# Designing a Nanobody Against a MerR Family Regulator, One Mutation at a Time

The target is a MerR family transcriptional regulator from Bacteria, and the binder is a nanobody.

Target sequence: MTQRRLSKAVGIGTASRLTDVEVHTLRYWEDEFGGLLDPIRTEGGQRRYRPEDIDLIERIKGLLRDEMLTIPGARRRLVEEAQAA

Starting nanobody sequence: QVQLQESGGGLVQPGGSLRLSCAASGSTSSDNRMGWYRQTPGNQRELVATISSRGRTYYADSLKGRFTISRENAENTVYLQMNSLKPEDTAIYYCKYRMIREGDRLDDYWGQGTQVTVSS

Predicted complex (target, then binder):
Amino acid sequence: MTQRRLSKAVGIGTASRLTDVEVHTLRYWEDEFGGLLDPIRTEGGQRRYRPEDIDLIERIKGLLRDEMLTIPGARRRLVEEAQAA
Amino acid sequence: QVQLQESGGGLVQPGGSLRLSCAASGSTSSDNRMGWYRQTPGNQRELVATISSRGRTYYADSLKGRFTISRENAENTVYLQMNSLKPEDTAIYYCKYRMIREGDRLDDYWGQGTQVTVSS
Repeated sequence: MTQRRLSKAVGIGTASRLTDVEVHTLRYWEDEFGGLLDPIRTEGGQRRYRPEDIDLIERIKGLLRDEMLTIPGARRRLVEEAQAA
Repeated sequence: QVQLQESGGGLVQPGGSLRLSCAASGSTSSDNRMGWYRQTPGNQRELVATISSRGRTYYADSLKGRFTISRENAENTVYLQMNSLKPEDTAIYYCKYRMIREGDRLDDYWGQGTQVTVSS
């Protein structure tokens, strides 16, 4: 992990404030969106969210809350969006 | 268990208006979202609009400006005001209710649907 990538990564509390998603929900989404939302772990086991992880959390929020997709439906949509890009 | 009762569908001429209603009853929660989807034969249900218990709305891009979603929280009722109706709006309109349970589980409920037909 380069210093530049770590210097832009934030902890779960900051990620929660940036996205307006509660900490317990971010942990839940990590479990449910494994393989897609995979934040870095520090040596002490703390989660670190890169800017692309924050963008993904915002996208998950839109799919689940605005569009009211199921979690499997949101996973399919994210995979489809990644393949089309 | 949550039960949803849709009403307000029917036959209307192009350019006309309809107001759909959906009342939720049973084991509802204060932290919920409600919305409208529609389905034509041979196609999957598509989003129309959603609204949170706090009043945050979301609309499918193609419908923006013609349809308005609103809600009355005291009655757990959501409304869809549909104006300037076109033949392509013909579909079965379904109400959806979502609540968040303990552990962030999402519980979804669907109504049985109400037919909207727009034809001359």

Every structure and every binding outcome below is computed; nothing here has been measured in a laboratory.

## 1. R33→N with R98→V

Problem: Is predicted binding to the target enhanced by the variant that pairs R33→N in CDR1 with R98→V in CDR3?

Solution: No, it is diminished, and by a large margin. The starting design remains the incumbent. Residues are numbered sequentially along each chain. In the incumbent, the binder's R33 hydrogen-bonds to the backbone of the target's R65, packs against R65 and M68, and forms a salt bridge with the target's D66. The binder's R98 hydrogen-bonds to the backbone of L64, M68 and L69 on the target and also packs on M68. With both arginines replaced, the model no longer settles on a dependable placement, so no new contacts can be read. Two positive charges are gone, one of which was paired with an acid, and that probably hurts. The pair cannot tell us which loss matters more.

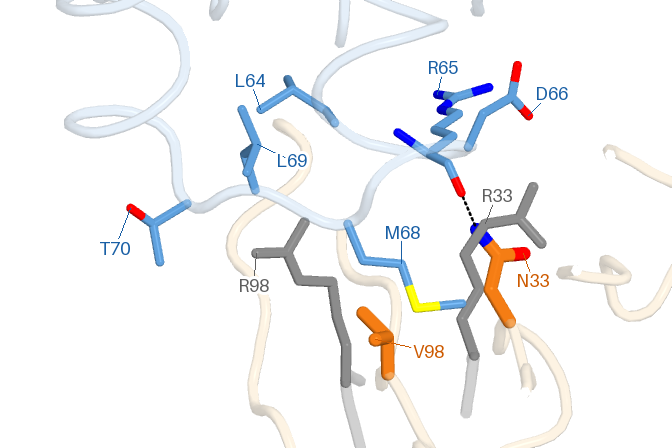
Close-up of R33→N and R98→V, with the old side chains gray, the new ones orange and the target's L64, R65, D66, M68, L69 and T70 blue. The close-ups each come from a single predicted structure, whose polar contacts are dashed; the text follows the consensus of the predictions, so the two can differ.

## 2. R33→V

Problem: Compared with the incumbent, does the variant carrying only R33→V in CDR1 have improved predicted binding?

Solution: No, predicted binding declines, again by a lot, and the starting design stays in place. This variant isolates position 33. The arginine's hydrogen bond to the backbone of the target's R65, its packing on R65 and M68, and its salt bridge with D66 are all at stake, and the model finds no trustworthy pose once valine takes over. Valine is apolar and uncharged, so it can't pair with the target's D66 or make a side-chain hydrogen bond. That is a likely reason for the drop.

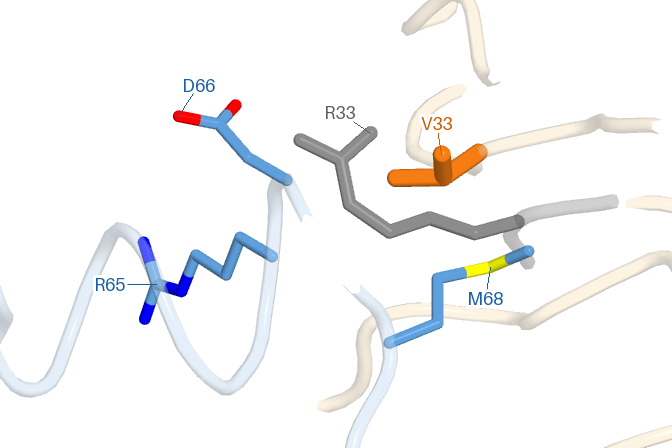
Close-up of R33→V with the target's R65, D66 and M68.

## 3. K96→E with D104→F

Problem: If we try K96→E and D104→F together, both in CDR3, what outcome for binding would we anticipate?

Solution: A decline, and a large one by prediction. The starting design is still the incumbent. There, the binder's K96 hydrogen-bonds to the backbone of the target's M68 and packs on the same residue. The binder's D104 hydrogen-bonds to the target's H24 and T25 and packs on T25 and Y28. The double variant yields no pose worth trusting. One mutation reverses a charge and the other swaps a small acid for a bulky aromatic, so either could plausibly be disruptive. Nothing here separates them.

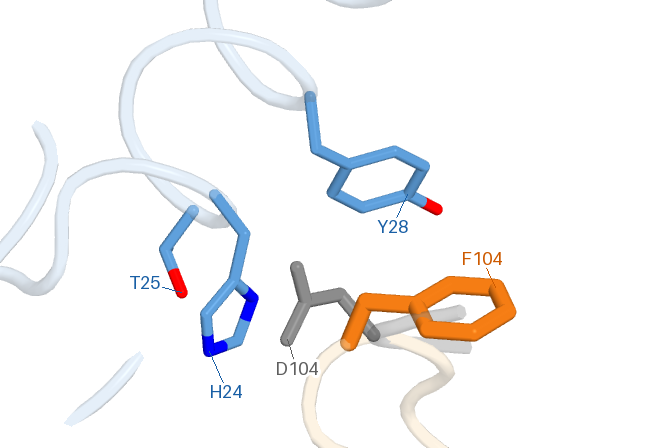
Close-up of D104→F, with the variant laid onto the earlier design's pose, near the target's H24, T25 and Y28.

## 4. R33→Y with K96→W

Problem: Does combining R33→Y in CDR1 with K96→W in CDR3 cost us anything in predicted binding to the target?

Solution: Yes, predicted binding is lost, and heavily. The starting design carries on. Both mutations trade a positively charged side chain for an aromatic one. R33 had been serving the target's R65, D66 and M68, while K96 worked on M68 through a hydrogen bond to its backbone and through packing. The complex can no longer be placed reliably. Tyrosine is polar and large but has no positive charge to offer D66, which fits what R33→V showed on its own. The share owed to tryptophan at 96 remains unknown.

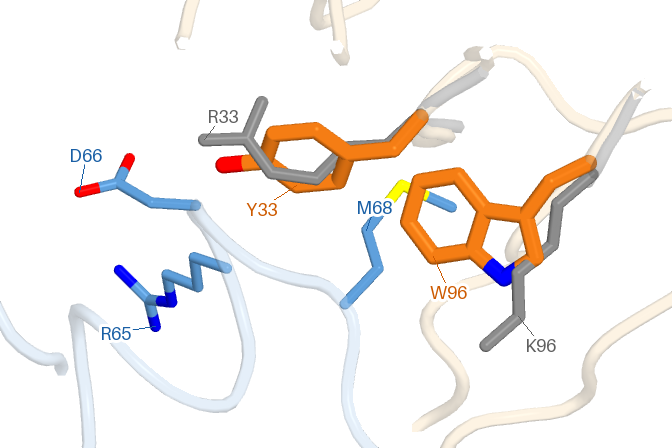
Close-up of R33→Y and K96→W, with the variant laid onto the earlier design's pose, near the target's R65, D66 and M68.

## 5. L106→F

Problem: What is the predicted binding outcome of L106→F in CDR3?

Solution: An improvement, and the L106→F variant becomes the new incumbent. The binder's L106 packed on the target's I71; F106 packs on the neighboring T70 instead. Other CDR3 contacts move as well. The binder's D104 gains a salt bridge with the target's R65 but gives up its hydrogen bond to H24 and its packing on Y28, where the binder's R105 now packs. A plausible reading is that the larger aromatic side chain offers more surface to this apolar edge of the target, though the shifts nearby may contribute too.

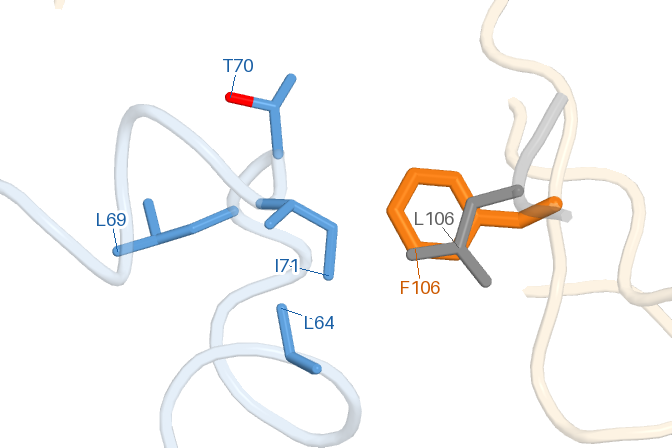
Close-up of L106→F with the target's L64, L69, T70 and I71.

## 6. G35→V

Problem: Is predicted binding enhanced by the G35→V variant, a change in CDR1?

Solution: No, it is much diminished, and the L106→F design remains the incumbent. The binder's G35 makes only slight contact with the target's M68, so there is little direct interaction to lose. Even so, the model cannot place the valine variant with any confidence. Since glycine has no side chain to speak of, the likeliest problem is added bulk at a spot with little room for it.

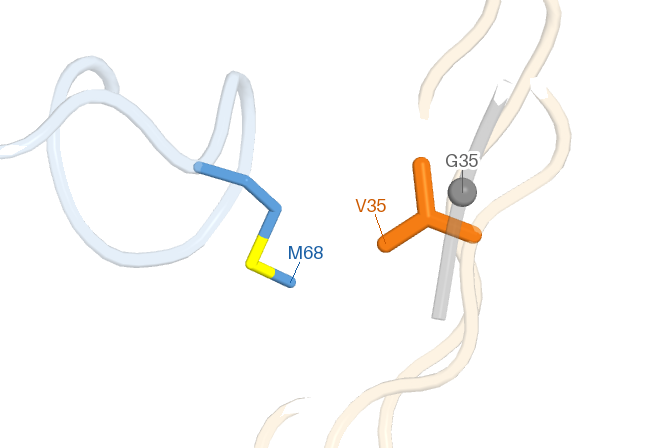
Close-up of G35→V with the target's M68.

## 7. G35→A

Problem: Set against the incumbent, does G35→A, a smaller change at the same CDR1 position, improve predicted binding?

Solution: No, predicted binding is on a par, so the incumbent is kept. Here the pose survives. The binder's A35 now packs on the target's M68, where G35 only grazed it, but the binder's Y37 loses its hydrogen bond to the backbone of the target's E67. One gain and one loss may roughly cancel. Alongside G35→V, this suggests that position 35 accepts a single methyl group but not a larger branched side chain.

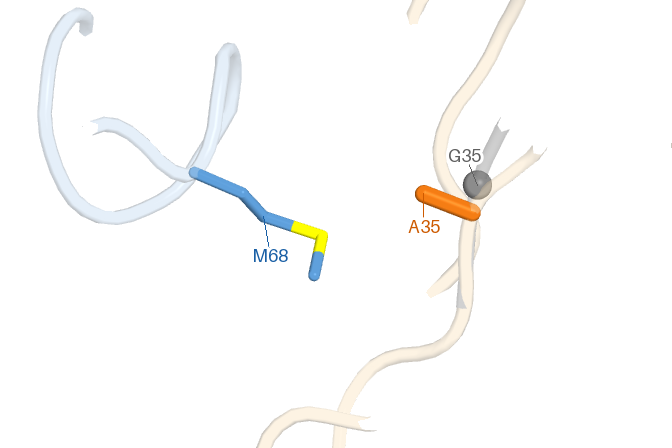
Close-up of G35→A with the target's M68.

## 8. R33→Y with D108→G

Problem: If R33→Y in CDR1 is tried with D108→G in CDR3, what would we expect for binding?

Solution: A decline, predicted to be large, and the L106→F design holds its place. In this incumbent, the binder's R33 hydrogen-bonds to the backbone of the target's R65 and packs on R65 and M68. The binder's D108 has only a marginal contact with T70. No reliable pose emerges for the pair. The loss of arginine at 33 is a reasonable suspect, since R33→V fell just as badly alone, but D108→G has not been tested separately.

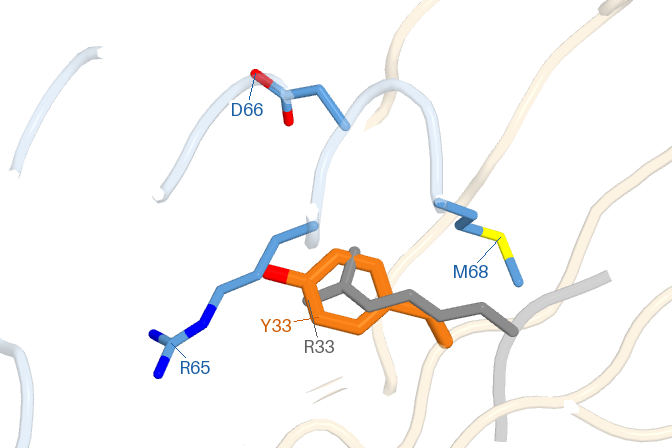
Close-up of R33→Y with the target's R65, D66 and M68.

## 9. R56→N

Problem: Does R56→N in CDR2 cost us anything in predicted binding to the target?

Solution: No real cost; predicted binding holds at about the same level, and the incumbent is unchanged. The binder's R56 forms a salt bridge with the target's D66. The shorter, uncharged N56 keeps no lasting contact with the target at all. It seems this particular salt bridge adds little to the prediction, perhaps because a charge pair at an interface must give up water to form.

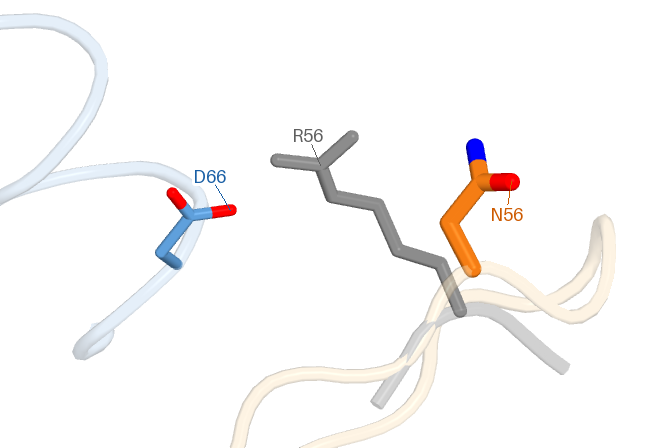
Close-up of R56→N with the target's D66.

## 10. T50→V with R56→H

Problem: What is the predicted binding outcome of T50→V and R56→H together, both in CDR2?

Solution: A reduction, plain but less severe than a lost pose. The L106→F design stays the incumbent. The binder's T50 hydrogen-bonds to the backbone of the target's D66 and packs on M68; V50 keeps the packing but not the hydrogen bond. H56 is left with a glancing contact to D66 in place of R56's salt bridge. The binder's Y37 picks up packing on M68, which evidently doesn't compensate. Valine has no polar group in its side chain, so the missing hydrogen bond may explain part of the loss, although histidine at 56 could share the blame.

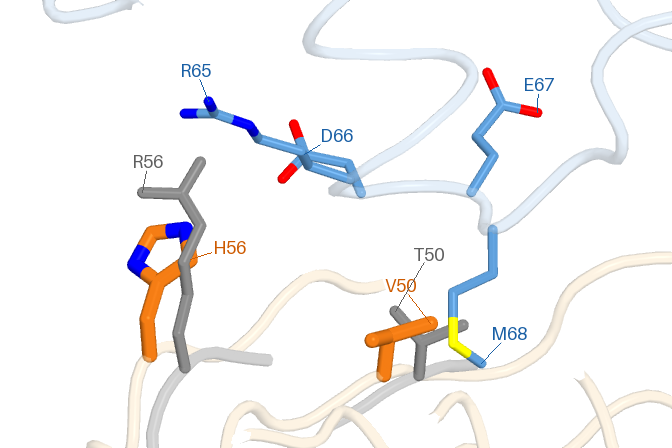
Close-up of T50→V and R56→H with the target's R65, D66, E67 and M68.

## 11. M34→W with T50→H

Problem: Is predicted binding enhanced by the variant joining M34→W in CDR1 to T50→H in CDR2?

Solution: No, it is strongly diminished, and the incumbent carries forward. The binder's M34 only brushes the target's M68, while T50 supplies the hydrogen bond to the backbone of D66 and packs on M68. With tryptophan and histidine in place, the predicted complex has no dependable arrangement. Both new side chains are considerably larger than the old ones, so crowding is a fair guess, but the two effects can't be separated.

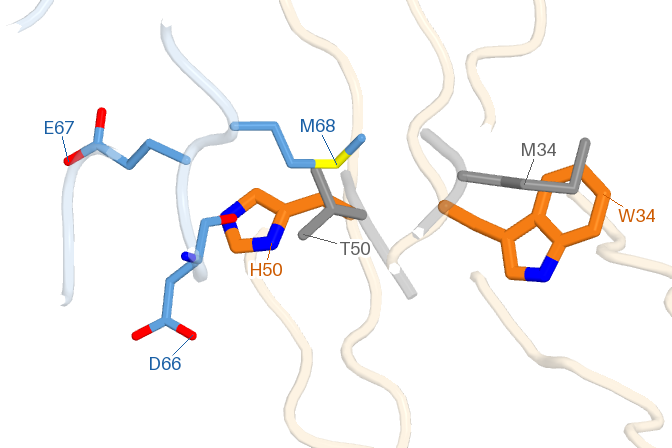
Close-up of M34→W and T50→H with the target's D66, E67 and M68.

## 12. G35→D with G103→Q

Problem: Next to the incumbent, does the variant with G35→D in CDR1 and G103→Q in CDR3 show improved predicted binding?

Solution: No, predicted binding declines sharply, and the L106→F design remains. The binder's G35 has its slight contact with the target's M68, and G103 makes a hydrogen bond to T25 through its own backbone. The double variant gives no credible pose. Each mutation puts a sizeable polar side chain where there was none. At position 35 that agrees with the poor result for valine, but the contribution of glutamine at 103 is unresolved.

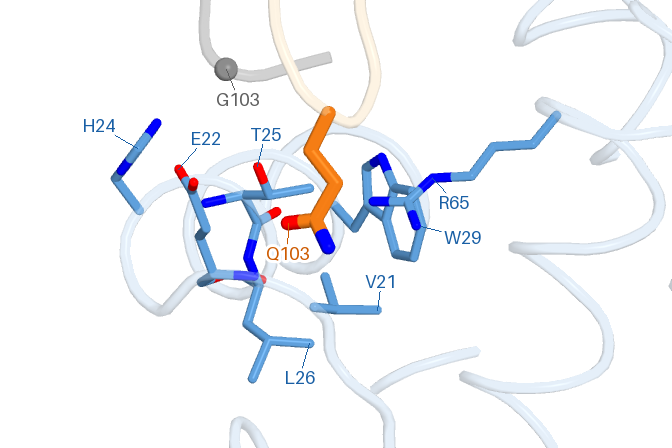
Close-up of G103→Q, with the variant laid onto the earlier design's pose, near the target's V21, E22, H24, T25, L26, W29 and R65.

## 13. K96→V with D104→G

Problem: If K96→V and D104→G are introduced together in CDR3, what would we anticipate for binding?

Solution: An improvement, by prediction, and this variant becomes the incumbent, with L106→F retained. The binder's K96 gives up its hydrogen bond to the backbone of the target's M68, yet V96 still packs on that residue. D104 had a hydrogen bond to T25, packing on T25 and a salt bridge with R65; G104 keeps only a hydrogen bond to T25, now made by its backbone. On paper, more contacts are lost than gained, so the contacts alone don't explain the result. Apolar valine does suit the methionine it faces, which may help, but the credit belongs to the pair.

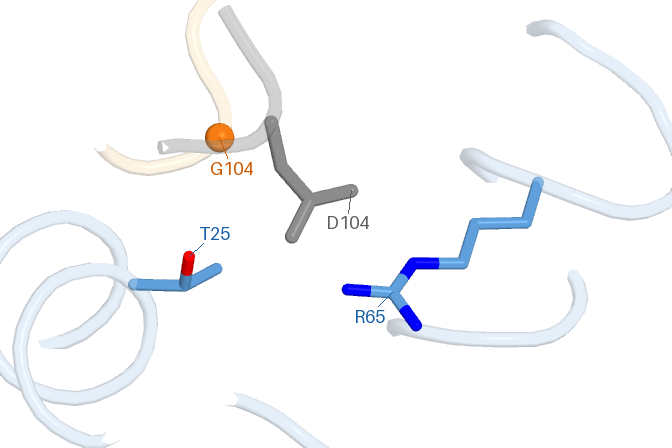
Close-up of D104→G with the target's T25 and R65.

## 14. T50→N with D108→N

Problem: Does pairing T50→N in CDR2 with D108→N in CDR3 cost us anything in predicted binding?

Solution: Yes, a great deal of predicted binding is lost, and the incumbent from the previous variant stays. The binder's T50 hydrogen-bonds to the backbone of the target's D66 and packs on D66 and M68, whereas D108 has just a faint contact with T70. The model can't commit to a pose for the double variant. Asparagine is polar like threonine but larger, so polarity alone may not be enough at position 50. The contacts don't settle which mutation is responsible.

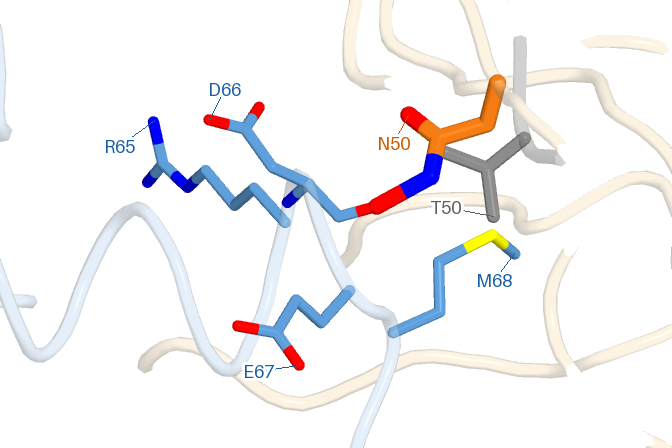
Close-up of T50→N with the target's R65, D66, E67 and M68.

## 15. Y58→I with R98→I

Problem: What is the predicted binding outcome of Y58→I in CDR2 combined with R98→I in CDR3?

Solution: A large reduction, so the incumbent is unchanged. The binder's Y58 packs on the target's D66 and E67. R98 hydrogen-bonds to the backbone of L64, M68 and L69 and packs on M68. Swapping both for isoleucine leaves no pose to rely on. Isoleucine cannot make side-chain hydrogen bonds, so losing those of R98 is a likely factor, with the loss of an aromatic ring at 58 possibly adding to it.

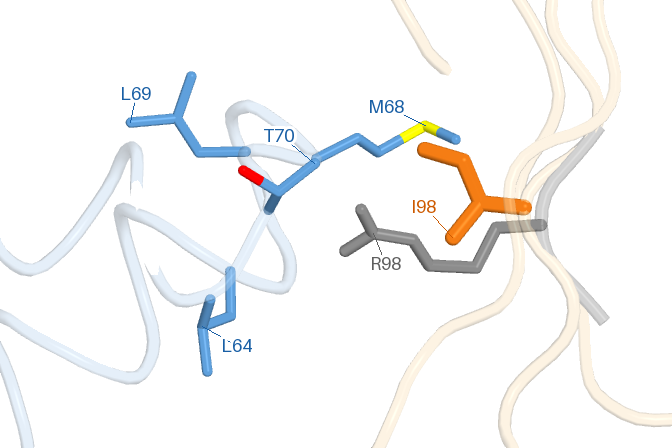
Close-up of R98→I, with the variant laid onto the earlier design's pose, near the target's L64, M68, L69 and T70.

## 16. V96→K with F106→P

Problem: Is predicted binding enhanced when V96→K, a return to the original lysine, is joined by F106→P, both in CDR3?

Solution: No, it is greatly diminished, and the incumbent stands. This time a pose is available to inspect. The binder's K96 regains its hydrogen bond to the backbone of the target's M68 and still packs there. F106 packed on T70 and I71; P106 packs on Y28 and I71 instead. The binder's G103 also loses its backbone hydrogen bond to T25. Proline is smaller than phenylalanine and not aromatic, which may weaken this patch, but the contact changes look modest beside so large a drop.

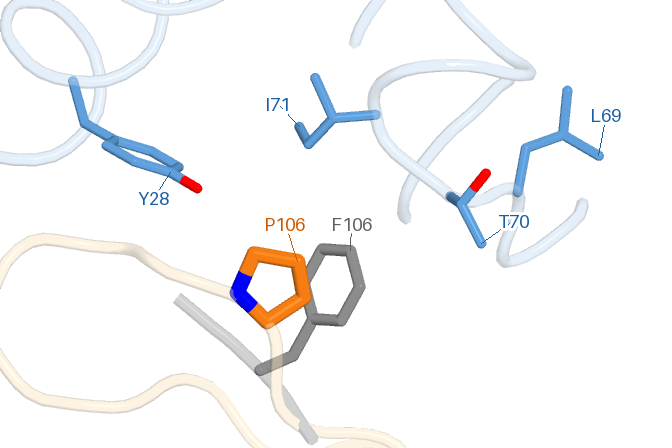
Close-up of F106→P with the target's Y28, L69, T70 and I71.

The overall best design is therefore the incumbent that combines L106→F, K96→V and D104→G, predicted to bind better than the starting nanobody.

Final nanobody sequence: QVQLQESGGGLVQPGGSLRLSCAASGSTSSDNRMGWYRQTPGNQRELVATISSRGRTYYADSLKGRFTISRENAENTVYLQMNSLKPEDTAIYYCVYRMIREGGRFDDYWGQGTQVTVSS

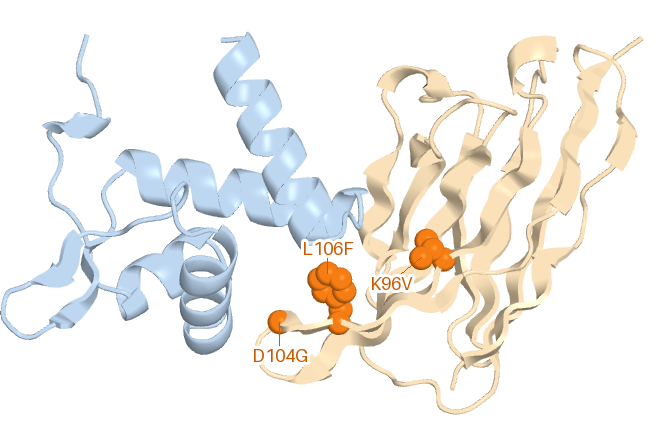
The whole final complex, with the target pale blue, the binder pale orange and the side chains that differ from the start shown as orange spheres.

## What this target wants from a binder

The predictions favor a binder that grips the target's stretch from L64 to I71 and also touches the helix carrying T25 and Y28. Position 33 is the clearest case: keep arginine. Valine fails there alone, and asparagine and tyrosine fail in combinations. Arginine also looks valuable at 98, where it reaches the backbone of L64, M68 and L69, though both replacements were tested alongside other mutations.

Position 50 seems to want a small side chain that can hydrogen-bond to the backbone of D66; valine, histidine and asparagine all accompany losses, but never alone. Keep position 35 tiny, since alanine is tolerated and valine is not. Position 56 is more forgiving, because asparagine costs little despite the lost salt bridge with D66.

In CDR3, an aromatic phenylalanine at 106 suits T70 and I71, and proline is best avoided there, with the caveat that it was tested beside V96→K. Valine at 96 and glycine at 104 work well as a pair against M68 and T25, but their separate merits are unknown. The broader lesson is that the predictions favor keeping the key arginines, adding bulk only where the target offers a surface for it, and not judging a mutation by its contact tally alone.